Interviewer: The target is an AAA-ATPase-like domain-containing protein from Bacillota, possibly just one domain of it: MKTEYASYINTYPTIFLSFADAKESKRRIVKSIKEQLLNVYDEYACVLEKLSMFEKPKFDLILRGLSDLEDENLEPVDHAISFLMKKCHQYYKKRVMLFIDE

The starting nanobody, numbered sequentially along its chain, is: QVQLAESGGGLVQAGGSLRLSCAASGRLFDFKIMGWFRQAPGKERDFVAGILIKIGSTYYADSVKGRFTITRDNYKNTLYLQMDSLKPEDTAVYYCKGIRRDPGGRGNSVVWGQGTLVTVSS

A model of the two together, with the target as the first chain:
């Protein structure tokens, strides 16, 4: 009957990333992570719908960097993670869980 | 599988305008991100413009910001690129790209169009 409390209490915004393809080239690993982050951004699109004028330029730069799948630069990856965690925290008022699978 | 087909390329004088179309064989809403890339002769393929399909947020390369506008029509399943104030440096083959929601497995399904040539004469 009553699993509603467990569902609400156990619902933390969660970012899951996998490095399971560690045998691949750096280029392919970075591409895989960028694609996974685009998945996560799509999943949490609701928290990204309303951005302040100060947030919009950073968001645009992140999406541009993630969309350049062949670039091995990891700076967009780091920015994408921290930006989304901040937005999720503001939206849900909860701590954000980050899981990394190797 | 899902295909993307670009059209609208051609020859235009500097300062002119063109509108590119990218028709998808499936629903646009099945894509996470769509965008435009271009490749000039002897250069690598460069990002031009993108759109996050769910929320309609658009983003642009610095070189085209203010001159190009990406839009979409979810009913016609078509992505557009309006190109204004064209420069000879915009001469390239323009490619439409989509990253599809893949219901399972590893990674996303990346779809590219065949490209459409834009030539901007001085």
């Amino acid at each position: 009957m009553k699993t509603e409390y467990a569902s609400y209490i156990n619902t933390y915004p969660t970012i899951f990333l996998s490095f399971a393809d560690a045998k691949e080239s750096k280029r392919r690993i970075v591409k895989s992570i960028k694609e996974q982050l685009l998945n996560v951004y799509d999943e949490y699109a609701c928290v990204l719908e309303k951005l302040s004028m100060f947030e919009k330029p950073k968001f645009d730069l992140i999406l541009r960097g993630l969309s350049d799948l062949e670039d091995e630069n990891l700076e967009p990856v780091d920015h994408a993670i921290s930006f989304l965690m901040k937005k999720c925290h503001q939206y849900y008022k909860k701590r954000v869980m980050l899981f990394i699978d190797e | 599988q899902v295909q993307l087909a670009e059209s609208g390329g051609g020859l235009v004088q500097a300062g002119g305008s063109l509108r590119l179309s990218c028709a998808a064989s499936g629903r646009l809403f099945d894509f996470k991100i769509m965008g435009w890339f271009r490749q000039a002769p002897g250069k690598e393929r460069d990002f031009v413009a993108g759109i996050l399909i769910k929320i309609g947020s658009t983003y642009y390369a610095d070189s085209v910001k203010g001159r190009f506008t990406i839009t979409r029509d979810n009913y016609k399943n078509t992505l557009y690129l309006q190109m204004d104030s064209l420069k000879p440096e915009d001469t390239a083959v323009y490619y439409c790209k989509g990253i599809r929601r893949d219901p399972g497995g590893r990674g996303n399904s990346v779809v590219w169009g065949q490209g459409t040539l834009v030539t901007v004469s001085s």

Designer: All structures and binding effects here are computed, not measured.

Interviewer: Is predicted binding enhanced by the I33L, T58I mutant?

Designer: No, greatly diminished. In the starting binder, I33 in CDR1 rests against target L38, and the backbone of T58 in CDR2 hydrogen-bonds to target K56. The mutant has no reliable modelled pose. Leucine's different branching may fit poorly, but neither substitution can be blamed separately.

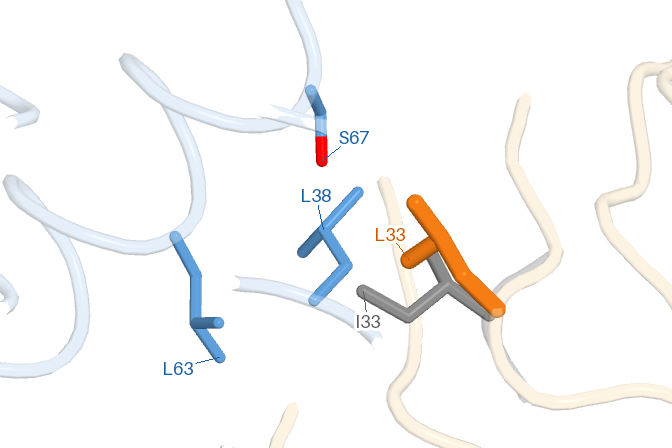
I33L is overlaid on the earlier pose near target L38, L63 and S67, with the old side chain gray, the new one orange and target residues blue. Here and below, any dashes link polar atoms that lie close in one sampled model; the text counts only contacts that most of the models share.

Interviewer: Does Y59T give better predicted affinity than the incumbent, the best design so far?

Designer: No, poorer. Y59 in CDR2 lies across target D60, L63 and R64 and hydrogen-bonds to S67. With threonine, the binder's placement becomes uncertain. Such a short side chain probably cannot cover the same stretch of helix.

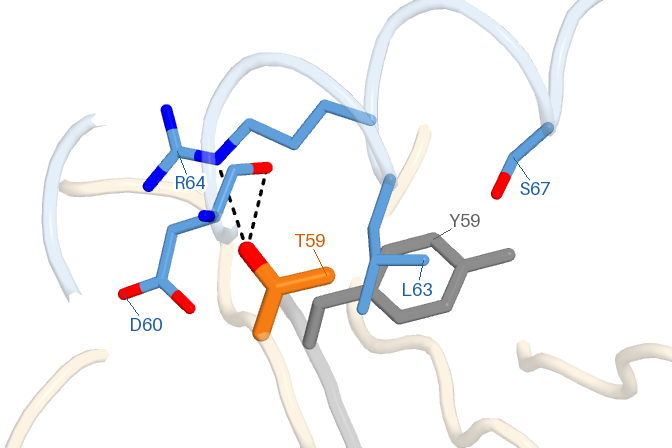
Y59T is shown with target D60, L63, R64 and S67.

Interviewer: Summarise the predicted consequence of N108F.

Designer: Sharply reduced binding. N108 in CDR3 hydrogen-bonds to the backbone of target E35. Phenylalanine's ring cannot make that bond and needs more room, which may be why no convincing complex emerges.

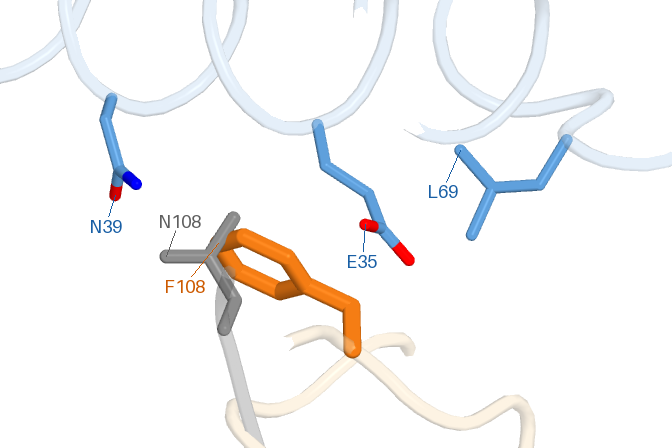
N108F is shown with target E35, N39 and L69.

Interviewer: Is binding expected to improve with K54R and G107Y?

Designer: No, it falls steeply. K54 in CDR2 touches target D42 and A45, forming a salt bridge with D42 and a hydrogen bond to its backbone. G107 in CDR3 only grazes target E35. The mutant's pose is unresolved. Arginine keeps the charge, but both substitutions add bulk, and either could be responsible.

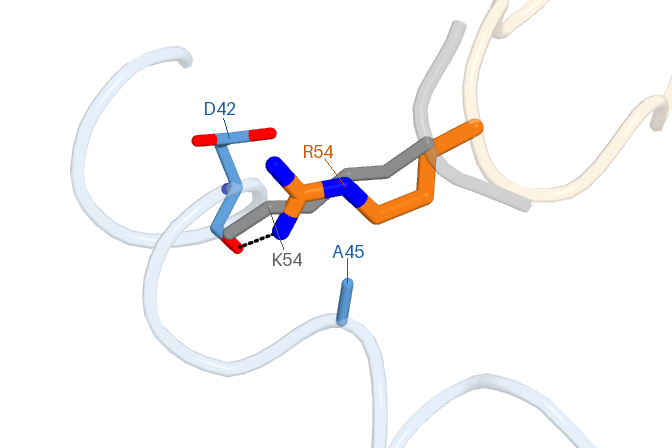
K54R is shown with target D42 and A45.

Interviewer: Does K32F beat the incumbent on computed affinity?

Designer: No, it is far poorer. K32 in CDR1 hydrogen-bonds to target N39 and leans against N39 and D42. The phenylalanine mutant finds no dependable position. A nonpolar ring presumably suits this polar patch badly.

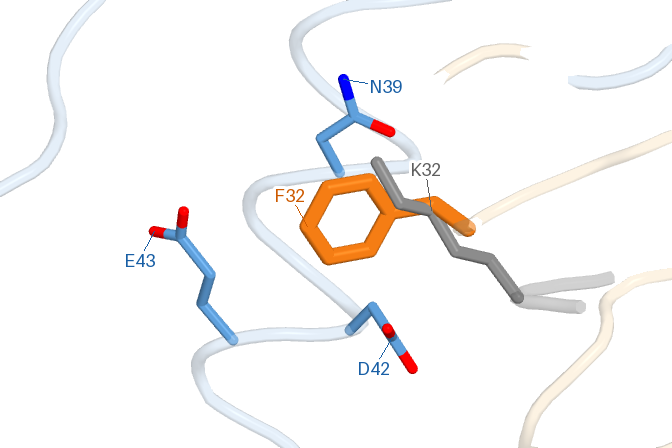
K32F is shown with target N39, D42 and E43.

Interviewer: What is the predicted effect of K32D with Y59T?

Designer: Greatly reduced binding, with no trustworthy pose. The binder gives up both the lysine that bonds to target N39 and the tyrosine covering D60, L63 and R64. Y59T alone causes a smaller drop, so aspartate seems to add harm, perhaps by bringing negative charge near target D42.

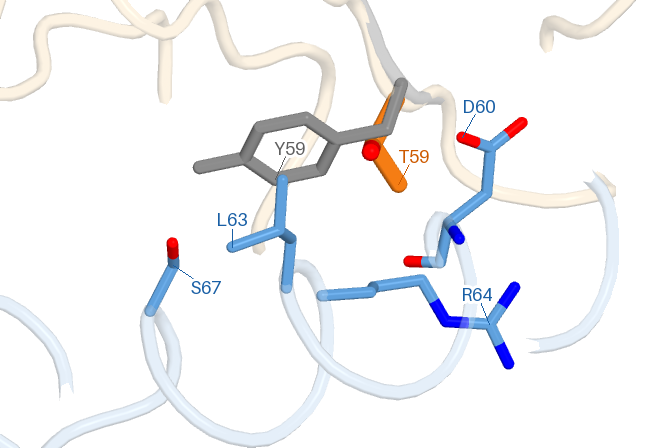
Y59T is overlaid on the earlier pose beside target D60, L63, R64 and S67.

Interviewer: Do S57G and T58E enhance modelled binding?

Designer: No, they diminish it greatly. In CDR2, S57 contacts target F59, while T58 makes its backbone bond to target K56. The mutant cannot be placed with confidence. Glycine removes a side chain and may loosen the loop, while glutamate adds charge, but their effects cannot be separated.

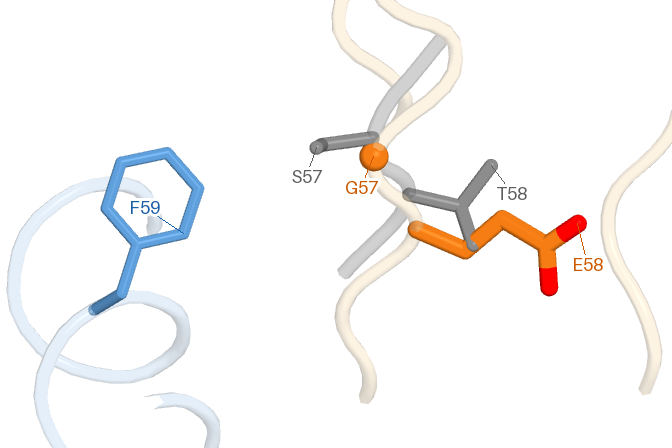
T58E and S57G are shown with target F59.

Interviewer: Does the L52F, S57E mutant have better predicted affinity than the incumbent?

Designer: No, much poorer, and its pose is doubtful. Both positions are in CDR2, where L52 brushes target F59 and S57 sits against it. A rigid ring could crowd this greasy surface, or a carboxylate could be costly to bury there.

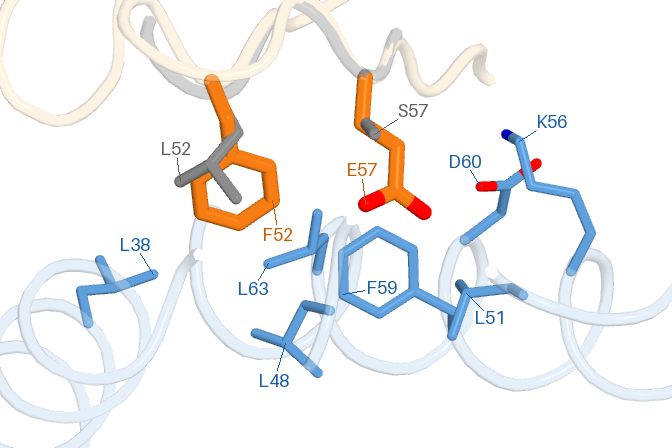
L52F and S57E are overlaid on the earlier pose near target L48, F59 and L63.

Interviewer: Sum up the predictions for F29S with K32Q.

Designer: Greatly enhanced binding, so this becomes the incumbent. Position 29 in CDR1 makes no lasting target contact before or after. Q32 keeps the hydrogen bond to target N39, though it loses lysine's packing against N39 and D42. Elsewhere, binder I99 gains contact with target L38 and S67, and I33 with S67. The hydrogen bond from Y59 to target S67 disappears, as does the salt bridge from framework D62 to target R64.

The binder seems to settle differently. Glutamine may suit position 32 because it offers reach and a hydrogen-bond donor, but F29S could share the credit.

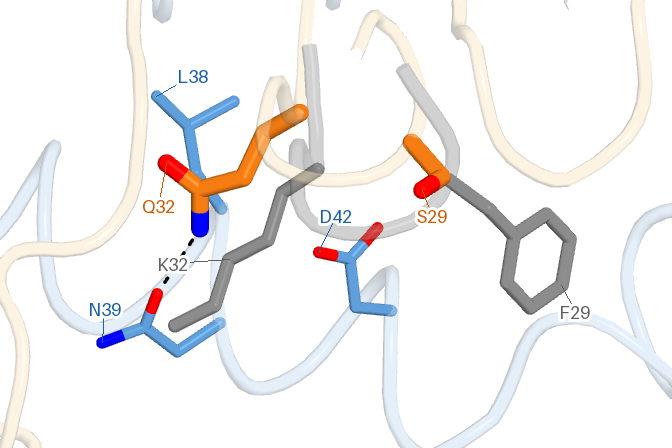
K32Q and F29S are shown with target L38, N39 and D42.

Interviewer: Is predicted binding strengthened by V110M?

Designer: No, it is much weaker. V110 in CDR3 has only glancing contact with target L69, yet methionine leaves the complex without a credible pose. So light a contact does not explain the loss.

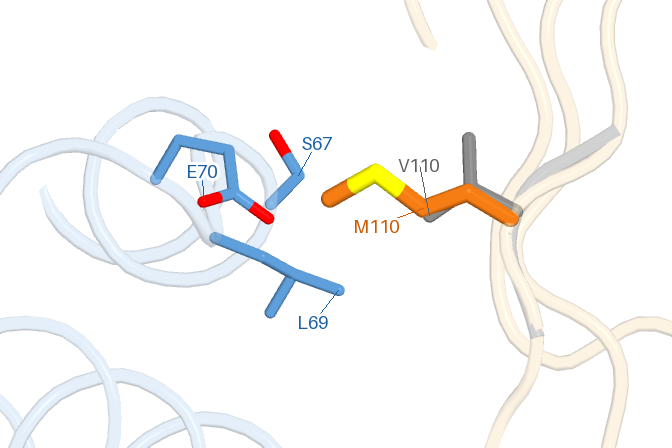
V110M is overlaid on the earlier pose near target S67, L69 and E70.

Interviewer: Do G56S and T58P give better computed affinity than the incumbent?

Designer: Yes, better, and both are carried forward. Position 56 in CDR2 stays without steady target contact, and P58 preserves the backbone hydrogen bond to target K56. Binder Q32 now touches target D42, while I33 leaves S67. These shifts explain little. Replacing glycine and adding proline may stiffen the loop in a useful shape, though neither is tried alone.

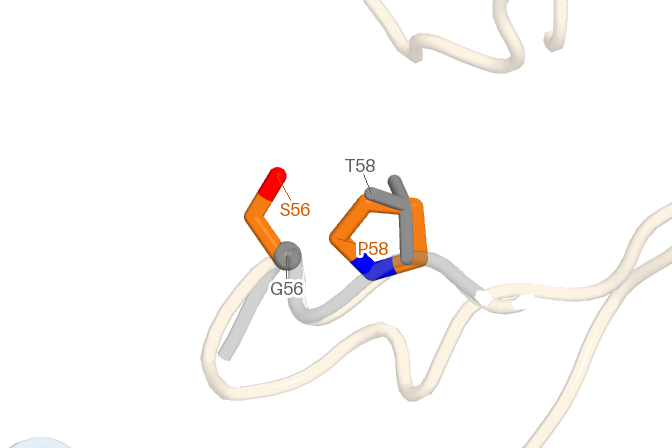
T58P and G56S are shown, with no target residue close enough to be drawn.

Interviewer: What does L52M do to predicted binding?

Designer: It enhances it, and this mutant takes over as the incumbent. By now, binder L52 rests against target L63. Methionine holds that contact and also reaches target Y41, while binder I55 gains contact with F59. A flexible, unbranched side chain plausibly fills this hydrophobic space between helices better than leucine.

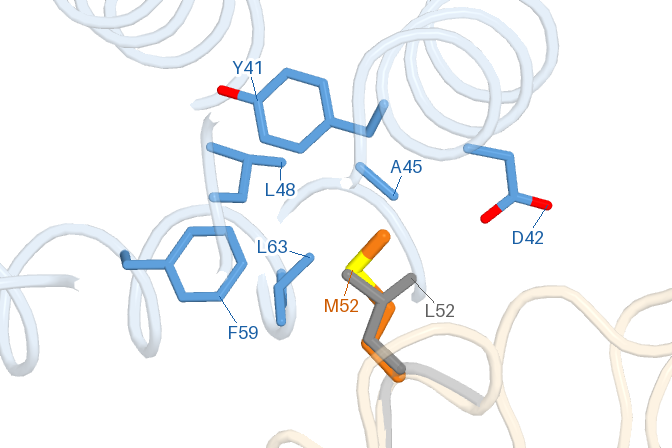
L52M is shown with target Y41, L48, F59 and L63.

Interviewer: Is binding predicted to be enhanced by I99R?

Designer: No, diminished. I99 in CDR3 nestles against target L38, S67 and L69. Arginine instead lies against E35, forming a salt bridge with it and a hydrogen bond to N39. Binder M52 trades target L63 for A45 and L48, and K54 regains a salt bridge with target D42. Meanwhile, I33 loses target L38, and K97 loses its hydrogen bond to the S67 backbone. The new polar contacts apparently cannot repay the lost packing.

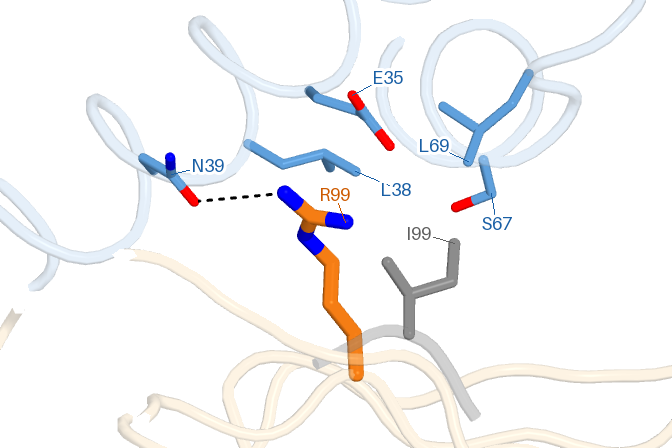
I99R is shown with target E35, L38, N39, S67 and L69.

Interviewer: Does I55K offer better expected affinity than the incumbent?

Designer: No, far poorer. I55 in CDR2 fits among target A45, L48, E49 and F59. Lysine might in principle pair with E49, but no reliable pose results. The site is largely hydrophobic and probably tolerates charge poorly.

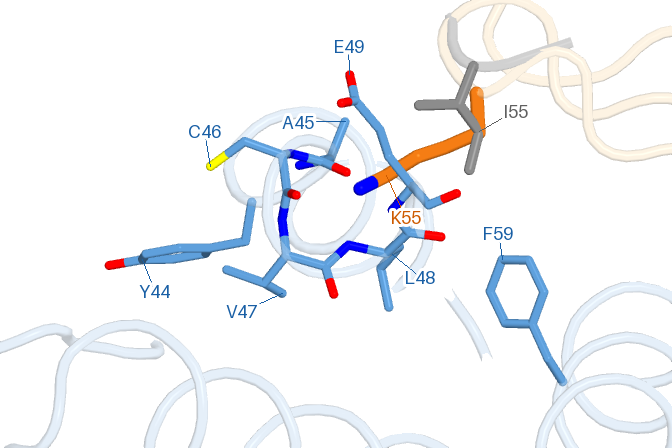
I55K is overlaid on the earlier pose near target A45, L48, E49 and F59.

Interviewer: Summarise the modelled consequence of I99E.

Designer: Reduced binding. Glutamate gives up isoleucine's contacts with target L38, S67 and L69 and brings a like charge close to E35. Binder M52 gains target A45 and L48, but not to any net benefit. Since both charges do worse at position 99, losing the hydrophobic side chain is the likely common cause.

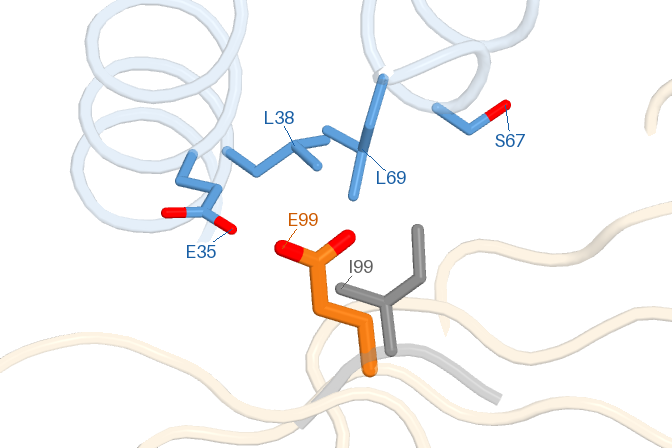
I99E is shown with target E35, L38, S67 and L69.

Interviewer: Do R106S and N108S enhance predicted binding?

Designer: No, it is essentially unaltered, and the incumbent stays. In CDR3, R106 hydrogen-bonds to target S18, whereas S106 bonds through its backbone to N39. S108 touches target E35, as N108 does in the incumbent. Binder K54 loses its hydrogen bond to the D42 backbone. The exchanges seem to balance, suggesting that this loop tolerates small polar residues.

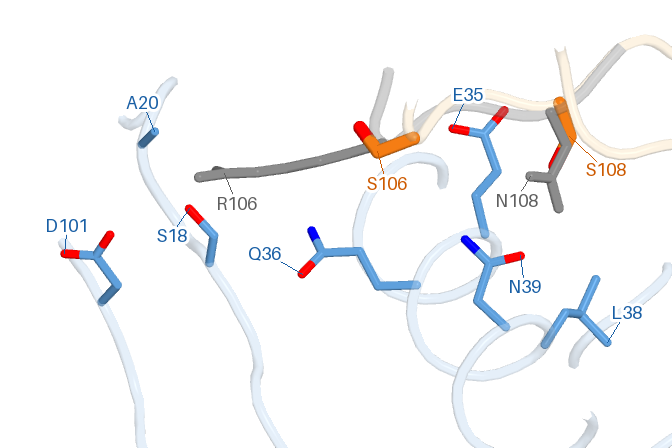
R106S and N108S are shown with target S18, E35 and N39.

Interviewer: Which design comes out best overall?

Designer: The one carrying F29S, K32Q, L52M, G56S and T58P. It has a confidently modelled interface and far better predicted binding than the start: QVQLAESGGGLVQAGGSLRLSCAASGRLSDFQIMGWFRQAPGKERDFVAGIMIKISSPYYADSVKGRFTITRDNYKNTLYLQMDSLKPEDTAVYYCKGIRRDPGGRGNSVVWGQGTLVTVSS

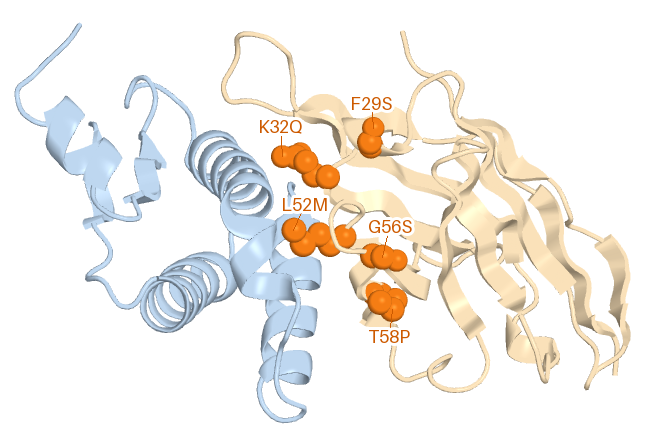
The final complex shows the target in pale blue and the binder in pale orange, with side chains that differ from the start as orange spheres.

Interviewer: What does this target want from a binder?

Designer: The predictions favor hydrophobic coverage of its helices. Binder M52 supplies a flexible side chain against target Y41 and L63, and I55 fills the patch around A45, L48 and F59. I33 and I99 meet target L38, with I99 extending to S67 and L69. Y59 provides a broad ring over target D60, L63 and R64, and framework F47 also contacts R64.

Around these, they favor polar partners: Q32 for target N39, K54 for the D42 backbone, K97 for the S67 backbone and R101 for E43, although K97 and R101 are never varied. The backbone bond from position 58 to target K56 persists with proline. S29, S56 and P58 belong to favored pairs, so their individual worth is unknown.

The predictions argue against lysine at binder position 55, either charge at 99, threonine at 59 and methionine at 110. They also disfavor phenylalanine at 32 or 108, and probably aspartate at 32. Above all, they favor keeping hydrophobic packing over trading it for a new salt bridge.